The target is the addiction module toxin RelE, from Alphaproteobacteria.

Target sequence: MRRVVWTAEAIANLDSIFTYVAGFNAPAAARLAQRLQTAANSLVEHPERGRAASRGLRELATIHPYLIRYRFSDEAVVILRIRHGAQRPD

Starting binder sequence: HITKKEQVAKLIAFMERVLDVPGIDAKKEIKSLKERLEKADAEGQSKVLNDLLFLVSDAAESA

In silico complex, binder last:
Amino acid sequence: MRRVVWTAEAIANLDSIFTYVAGFNAPAAARLAQRLQTAANSLVEHPERGRAASRGLRELATIHPYLIRYRFSDEAVVILRIRHGAQRPD
Amino acid sequence: HITKKEQVAKLIAFMERVLDVPGIDAKKEIKSLKERLEKADAEGQSKVLNDLLFLVSDAAESA
């Protein structure tokens, strides 16, 4: 069974997102955590769900407007970044 | 650079303080997460985060 691994960058992304959302609505931050947990579990079972992104990476868009960038192997799903889809890096 | 352990610790503290997670069992679980994090390797740190997200998602049903 694959394990879910979060990088330090992905965890920092979570901190920023939760801080922002909780500023408006603390229950909404909890619901976002639920959606993230569900998404991560779905990747354990079906890691190919996300769209192909850059070389070897995939991107899951089921938590609009957030995009989860990840890679996977038989051993793990590695969550690399979580970003707001409207804030593409240059 | 902030470490992965430190980042997970910040998230636990944030969730404990800002969300005011209800119930005695939730407070016990948060304490357990903090203790586990202290001894965790990198894989254990991710496991603690996964468990935190699960705990917070259960609290969302109560809110």

Every structure and binding outcome described here is a computational prediction, not a measurement.

## Step 1: F14T

Against the starting design, the F14T variant wins on predicted affinity. Phe14, in the binder's first helix, lies across the target's Phe18, Thr19 and Ala22, whereas threonine keeps only the Phe18 contact. A smaller footprint does not itself explain the gain, though the bulky ring may fit awkwardly against this target helix. The variant becomes the working design.

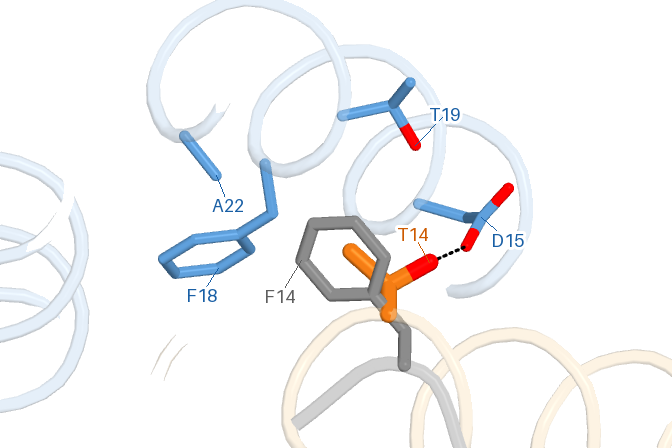
The F14T swap beside target residues Asp15, Phe18, Thr19 and Ala22, with the old side chain in gray, the new one in orange and the target's residues in blue. The close-ups each come from a single predicted structure, whose polar contacts are dashed; a bond that most other predictions lack is treated as absent in the text.

## Step 2: V56F

It seems that V56F, when placed in the working design, is inconsequential for predicted binding. Val56, in the binder's third helix, rests against the target's Ala30 and Ala33, while phenylalanine only grazes Ala30. Elsewhere, binder Val18 and Leu19 gain contacts as binder Val8, Leu49 and Asn50 lose some, and these shifts may cancel out. Val56 stays.

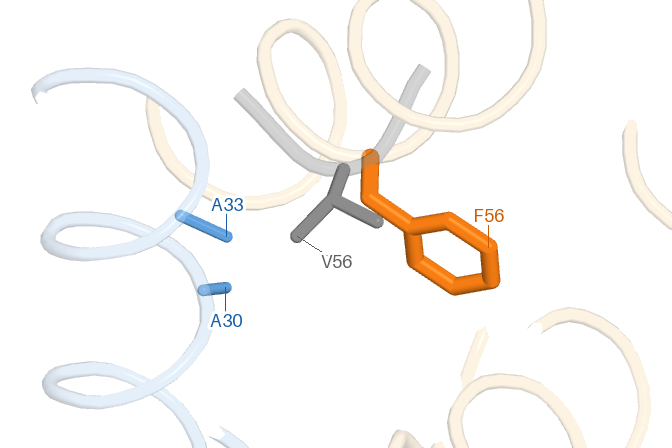
The V56F swap beside target residues Ala30 and Ala33.

## Step 3: S46Q

If the binder undergoes S46Q, its complex with the target is predicted to form more readily. Ser46, in the binder's third helix, hydrogen-bonds to the backbone of target Trp6. Glutamine keeps that bond and also lies against target Val5, so the longer side chain probably helps by covering more of this strand. The gain comes despite some losses elsewhere, including a hydrogen bond from binder Asn50 to target Trp6. S46Q is carried forward.

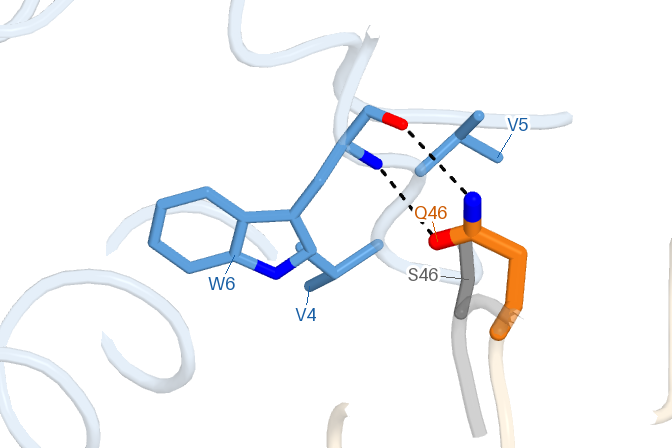
The S46Q swap with target residues Val4, Val5 and Trp6.

## Step 4: L53H

Against the working design, the L53H variant loses on computed affinity. Leu53, in the binder's third helix, makes a nonpolar contact with target Trp6. Histidine instead meets target Gln37 and hydrogen-bonds to it. A likely reading is that this site prefers a hydrophobic side chain, and that the new bond does not repay the cost of taking a polar ring out of water. Leu53 stays.

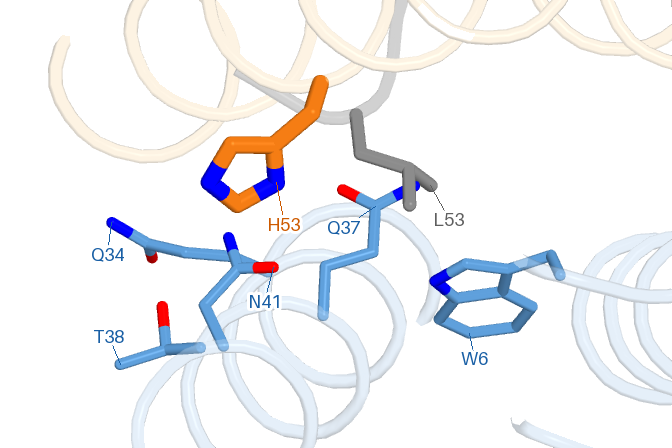
The L53H swap with target residues Trp6, Gln34, Gln37, Thr38 and Asn41.

## Step 5: L53I and E61A

Placed together in the working design, L53I and E61A seem to matter little for modelled binding. Both lie in the binder's third helix. Isoleucine keeps leucine's contact with target Trp6 and adds target Gln37, while alanine gives up the hydrogen bond from Glu61 to target Gln34. Binder Asn50 also gains hydrogen bonds to the target's Trp6 and Val4 backbone. The tie fits a hydrophobic preference at position 53, although one swap could be masking the other. Neither is kept.

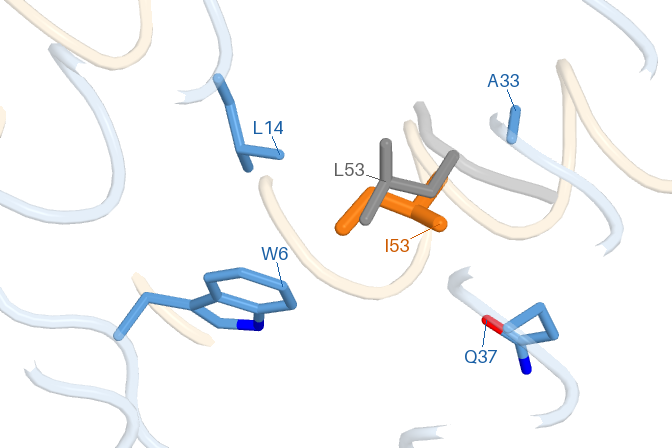
The L53I swap with target residues Trp6, Leu14, Ala33 and Gln37.

## Step 6: V18I

With V18I, the complex is expected to form about as readily as before. Val18, in the binder's first helix, touches the target's Ala26 and Ala29. Isoleucine holds both and extends to the target's Phe18 and Ala22. The wider reach brings no clear benefit, for reasons the contacts do not reveal, and the working design keeps valine.

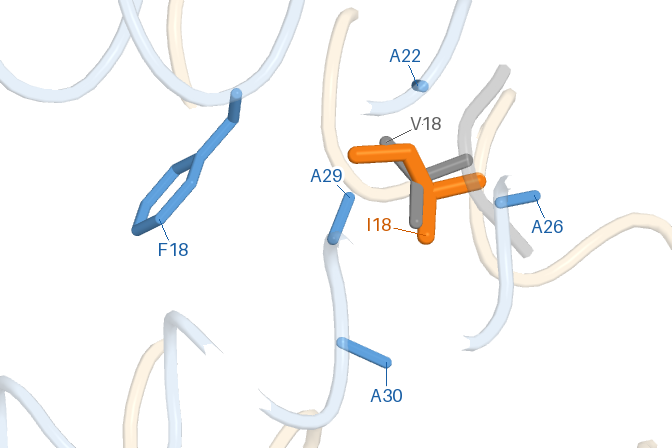
The V18I swap among target residues Phe18, Ala22, Ala26, Ala29 and Ala30.

## Step 7: Q7A and S57P

The variant carrying Q7A and S57P ties with the working design on predicted affinity. In the binder's first helix, Gln7 lies against the target's Ile11 and Ala12, and alanine meets Ala8 and Ile11 instead. In its third helix, Ser57 touches target Gln34, whereas proline finds no lasting partner. Proline usually strains a helix, yet the pair shows no net penalty, perhaps because new contacts from binder Val18 and Leu19 compensate. Both swaps are left behind.

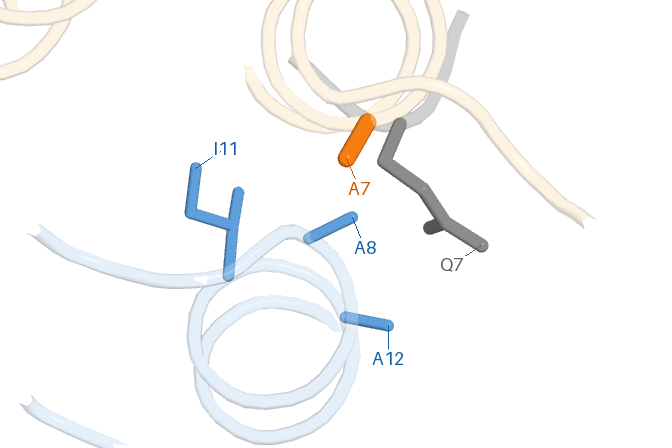
The Q7A swap beside target residues Ala8, Ile11 and Ala12.

## Step 8: K4V and N50S

It seems that K4V and N50S, when placed in the working design, are favorable to predicted binding. Lys4, in the binder's first helix, hydrogen-bonds to the backbone of target Trp6 and touches the target's Thr7 and Ile11. Valine trades all of this for a nonpolar contact with target Ala8.

In the binder's third helix, Asn50 only skims the target's Val4, Trp6 and Gln37, while the shorter serine makes a hydrogen bond to Gln37. That bond could account for the gain, as could removing a charge from beside a nonpolar patch, but the effects cannot be separated. Both swaps are carried forward.

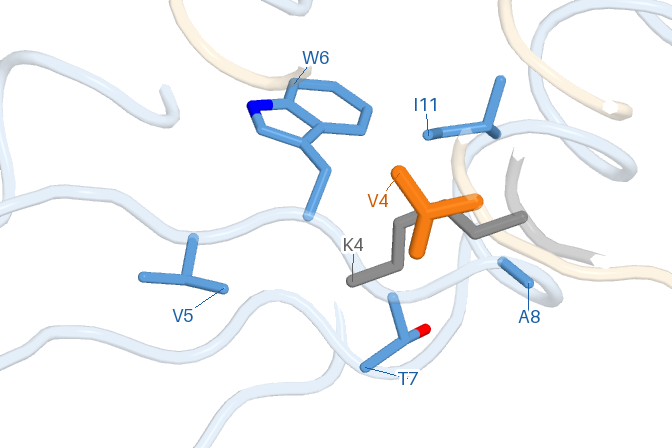
The K4V swap with target residues Val5, Trp6, Thr7, Ala8 and Ile11.

## Step 9: Q46L and L53Q

If the binder undergoes Q46L and L53Q, the complex is predicted to form far less readily. At binder position 46, leucine touches the target's Val5 and Trp6 but cannot make glutamine's hydrogen bond to the Trp6 backbone. At position 53, glutamine stays beside target Gln37 but loses leucine's contact with target Leu14. The bond from binder Ser50 to Gln37 also disappears.

The pair plausibly mismatches both sites, putting a nonpolar group where a hydrogen bond is useful and a polar one by a hydrophobic surface. Each swap's share of the loss is unknown, and neither is kept.

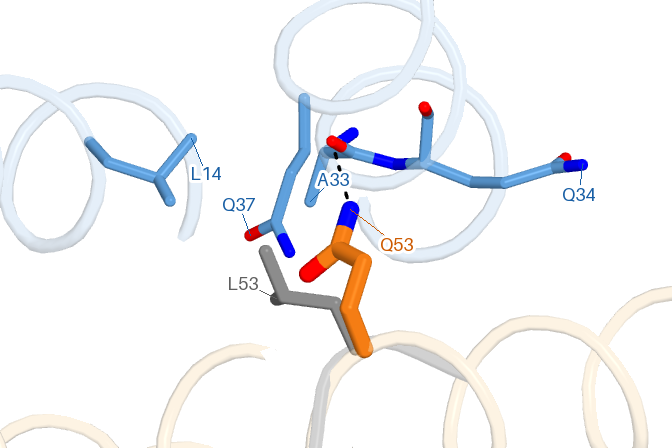
The L53Q swap with target residues Leu14, Ala33, Gln34 and Gln37.

## Step 10: Q46D

Against the working design, the Q46D variant loses on modelled affinity. Aspartate forms a salt bridge with target Arg3, but gives up glutamine's contact with target Val5 and its hydrogen bond to the Trp6 backbone. This suggests that holding the target strand is worth more here than pairing charges, an interaction that water often weakens at a protein surface. Binder Gln46 stays.

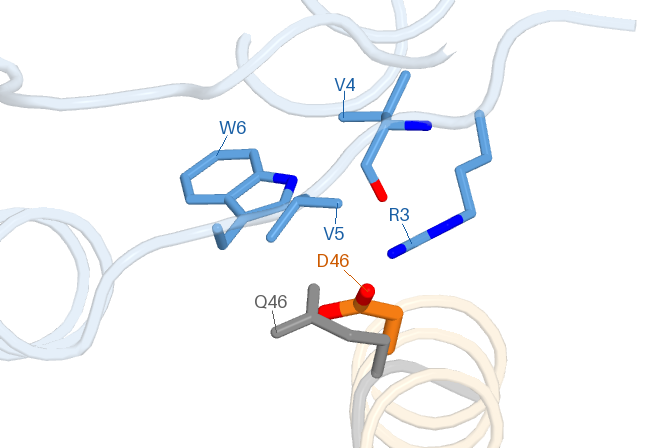
The Q46D swap with target residues Arg3, Val4, Val5 and Trp6.

## Step 11: V18T

In the working design, V18T appears inconsequential for computed binding. Binder Val18 now leans on target Phe18, and threonine, similar in size and branching, does the same. Taken with the isoleucine result, this suggests that the position tolerates modest changes in bulk and polarity. Valine is retained.

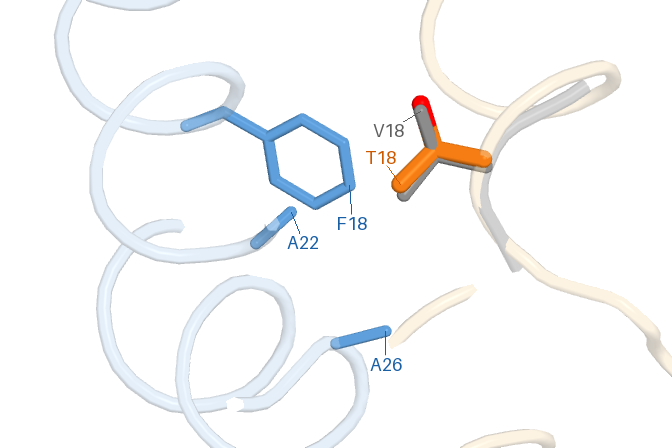
The V18T swap beside target residues Phe18, Ala22 and Ala26.

## Step 12: A60F

If the binder undergoes A60F, the complex is expected to form more readily. Ala60, near the end of the binder's third helix, scarcely reaches the target's Pro27, Ala30 and Arg31. Phenylalanine settles onto the target's Ala26, Pro27 and Ala30, whose small nonpolar side chains probably offer a good bed for a flat ring. Nearby, binder Val56 gains a contact with target Phe18, while binder Leu19 loses touch with the target's Phe18 and Ala26. A60F joins the working design.

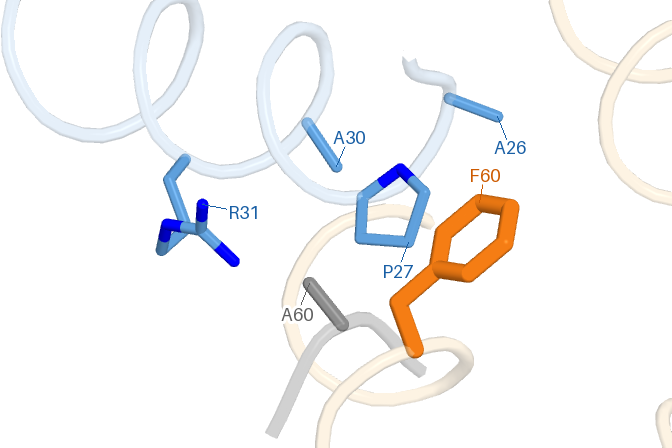
The A60F swap with target residues Ala26, Pro27, Ala30 and Arg31.

## Step 13: L49I and F54S

The variant with L49I and F54S loses to the working design on predicted affinity. Both sit in the binder's third helix. Ile49 touches the target's Trp6 and Ile11 just as leucine does, and Ser54 hydrogen-bonds to target Gln37, which Phe54 only brushes. These direct contacts do not explain the loss.

The surrounding nonpolar fit may be responsible: binder Leu53 shifts from target Leu14 to target Phe18, and binder Val18 and Val56 lose that ring, although binder Leu11 gains contacts. Neither swap can be blamed alone, and both are dropped.

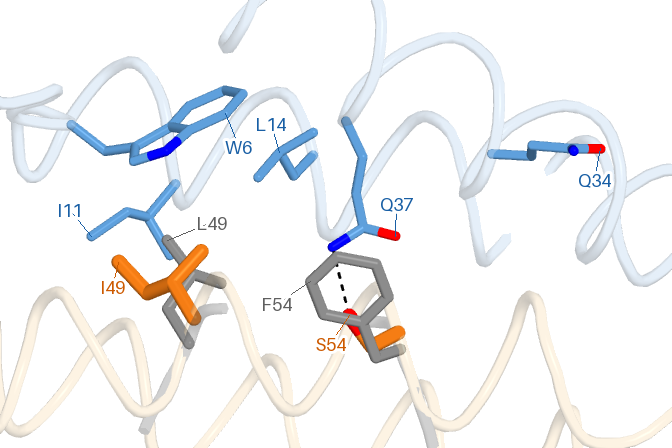
The L49I and F54S swaps with target residues Trp6, Ile11, Leu14, Gln34 and Gln37.

## Step 14: F60M

It seems that F60M, when placed in the working design, is unfavorable to predicted binding. Methionine reaches the same target residues as phenylalanine, namely Ala26, Pro27 and Ala30. The difference presumably lies in the quality of the fit, since a flexible chain offers less flat surface than a ring and gives up more freedom on binding. Binder Phe60 stays.

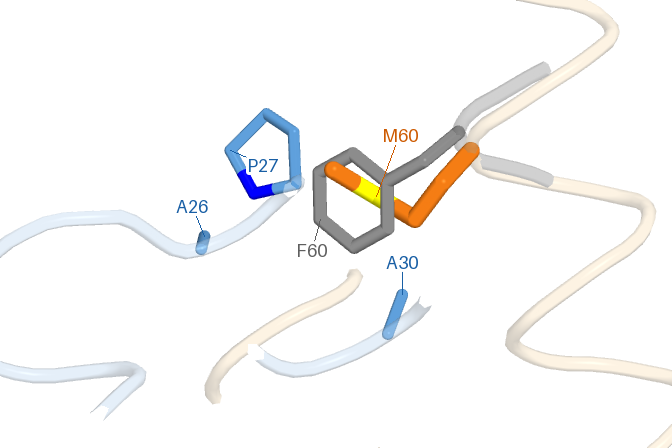
The F60M swap beside target residues Ala26, Pro27 and Ala30.

## Step 15: F60R

With F60R, the complex is predicted to form far less readily. Arginine keeps the contact with target Ala30 but loses those with Ala26 and Pro27, and binder Ser50 no longer hydrogen-bonds to target Gln37. A charged side chain appears poorly suited to this nonpolar patch, which would explain why it fares worse than methionine. The working design again keeps Phe60.

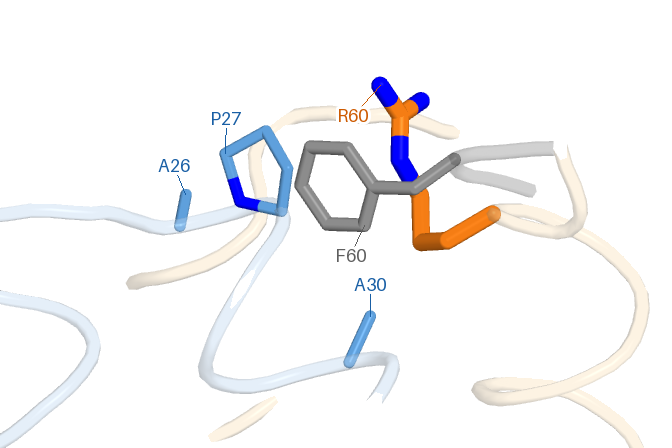
The F60R swap beside target residues Ala26, Pro27 and Ala30.

## Step 16: S57A

Against the working design, the S57A variant ties on computed affinity. Binder Ser57 both touches target Gln34 and hydrogen-bonds to it, and alanine keeps only the touch. The bond seems to add little, in line with the earlier tie involving proline at this position. Ser57 stays.

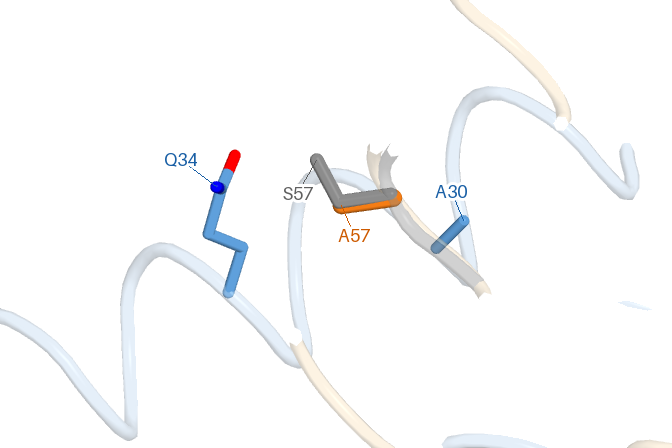
The S57A swap beside target residues Ala30 and Gln34.

## The resulting design and the target's preferences

The best design overall carries K4V, F14T, S46Q, N50S and A60F. It is predicted to bind far better than the starting design, and its interface is modelled with confidence.

Final binder sequence: HITVKEQVAKLIATMERVLDVPGIDAKKEIKSLKERLEKADAEGQQKVLSDLLFLVSDAFESA

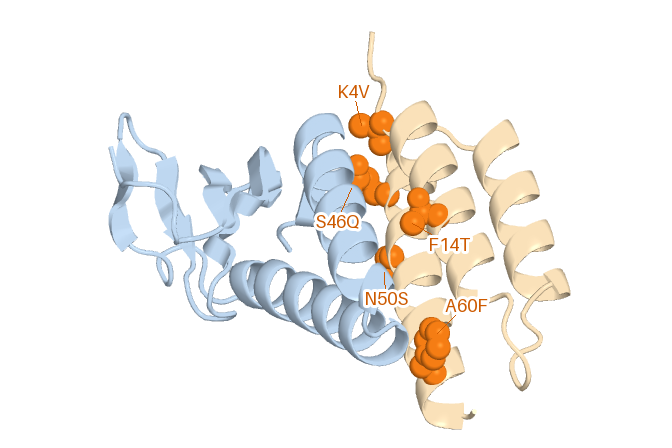
The whole final complex, with the target in pale blue, the binder in pale orange and the side chains that differ from the start as orange spheres.

The predictions favor a binder whose first and third helices cover a largely nonpolar face of RelE, with hydrogen bonds at selected points. The clearest preferences are an aromatic ring at binder position 60, over the target's Ala26, Pro27 and Ala30, and glutamine at 46, lying along target Val5 and bonding to the Trp6 backbone. At binder position 14 they favor threonine over phenylalanine, and in the final model it touches target Phe18 and hydrogen-bonds to target Asp15. Binder Val4 and Ser50, which meet the target's Ala8 and Gln37 respectively, are supported only as a pair.

Between these sites, the models favor an aliphatic side chain at binder position 53, beside target Leu14. Binder Leu49 covers the target's Trp6 and Ile11, and binder Met15, Val18 and Val56 gather around target Phe18. Binder positions 18, 56 and 57 accept the alternatives tried without clear gain or loss.

The predictions argue against methionine and especially arginine at 60, aspartate at 46 and histidine at 53. They also disfavor L49I with F54S and, more strongly, Q46L with L53Q. A new hydrogen bond or salt bridge is not enough to recommend a swap when it displaces a nonpolar contact or the bond to the target's strand.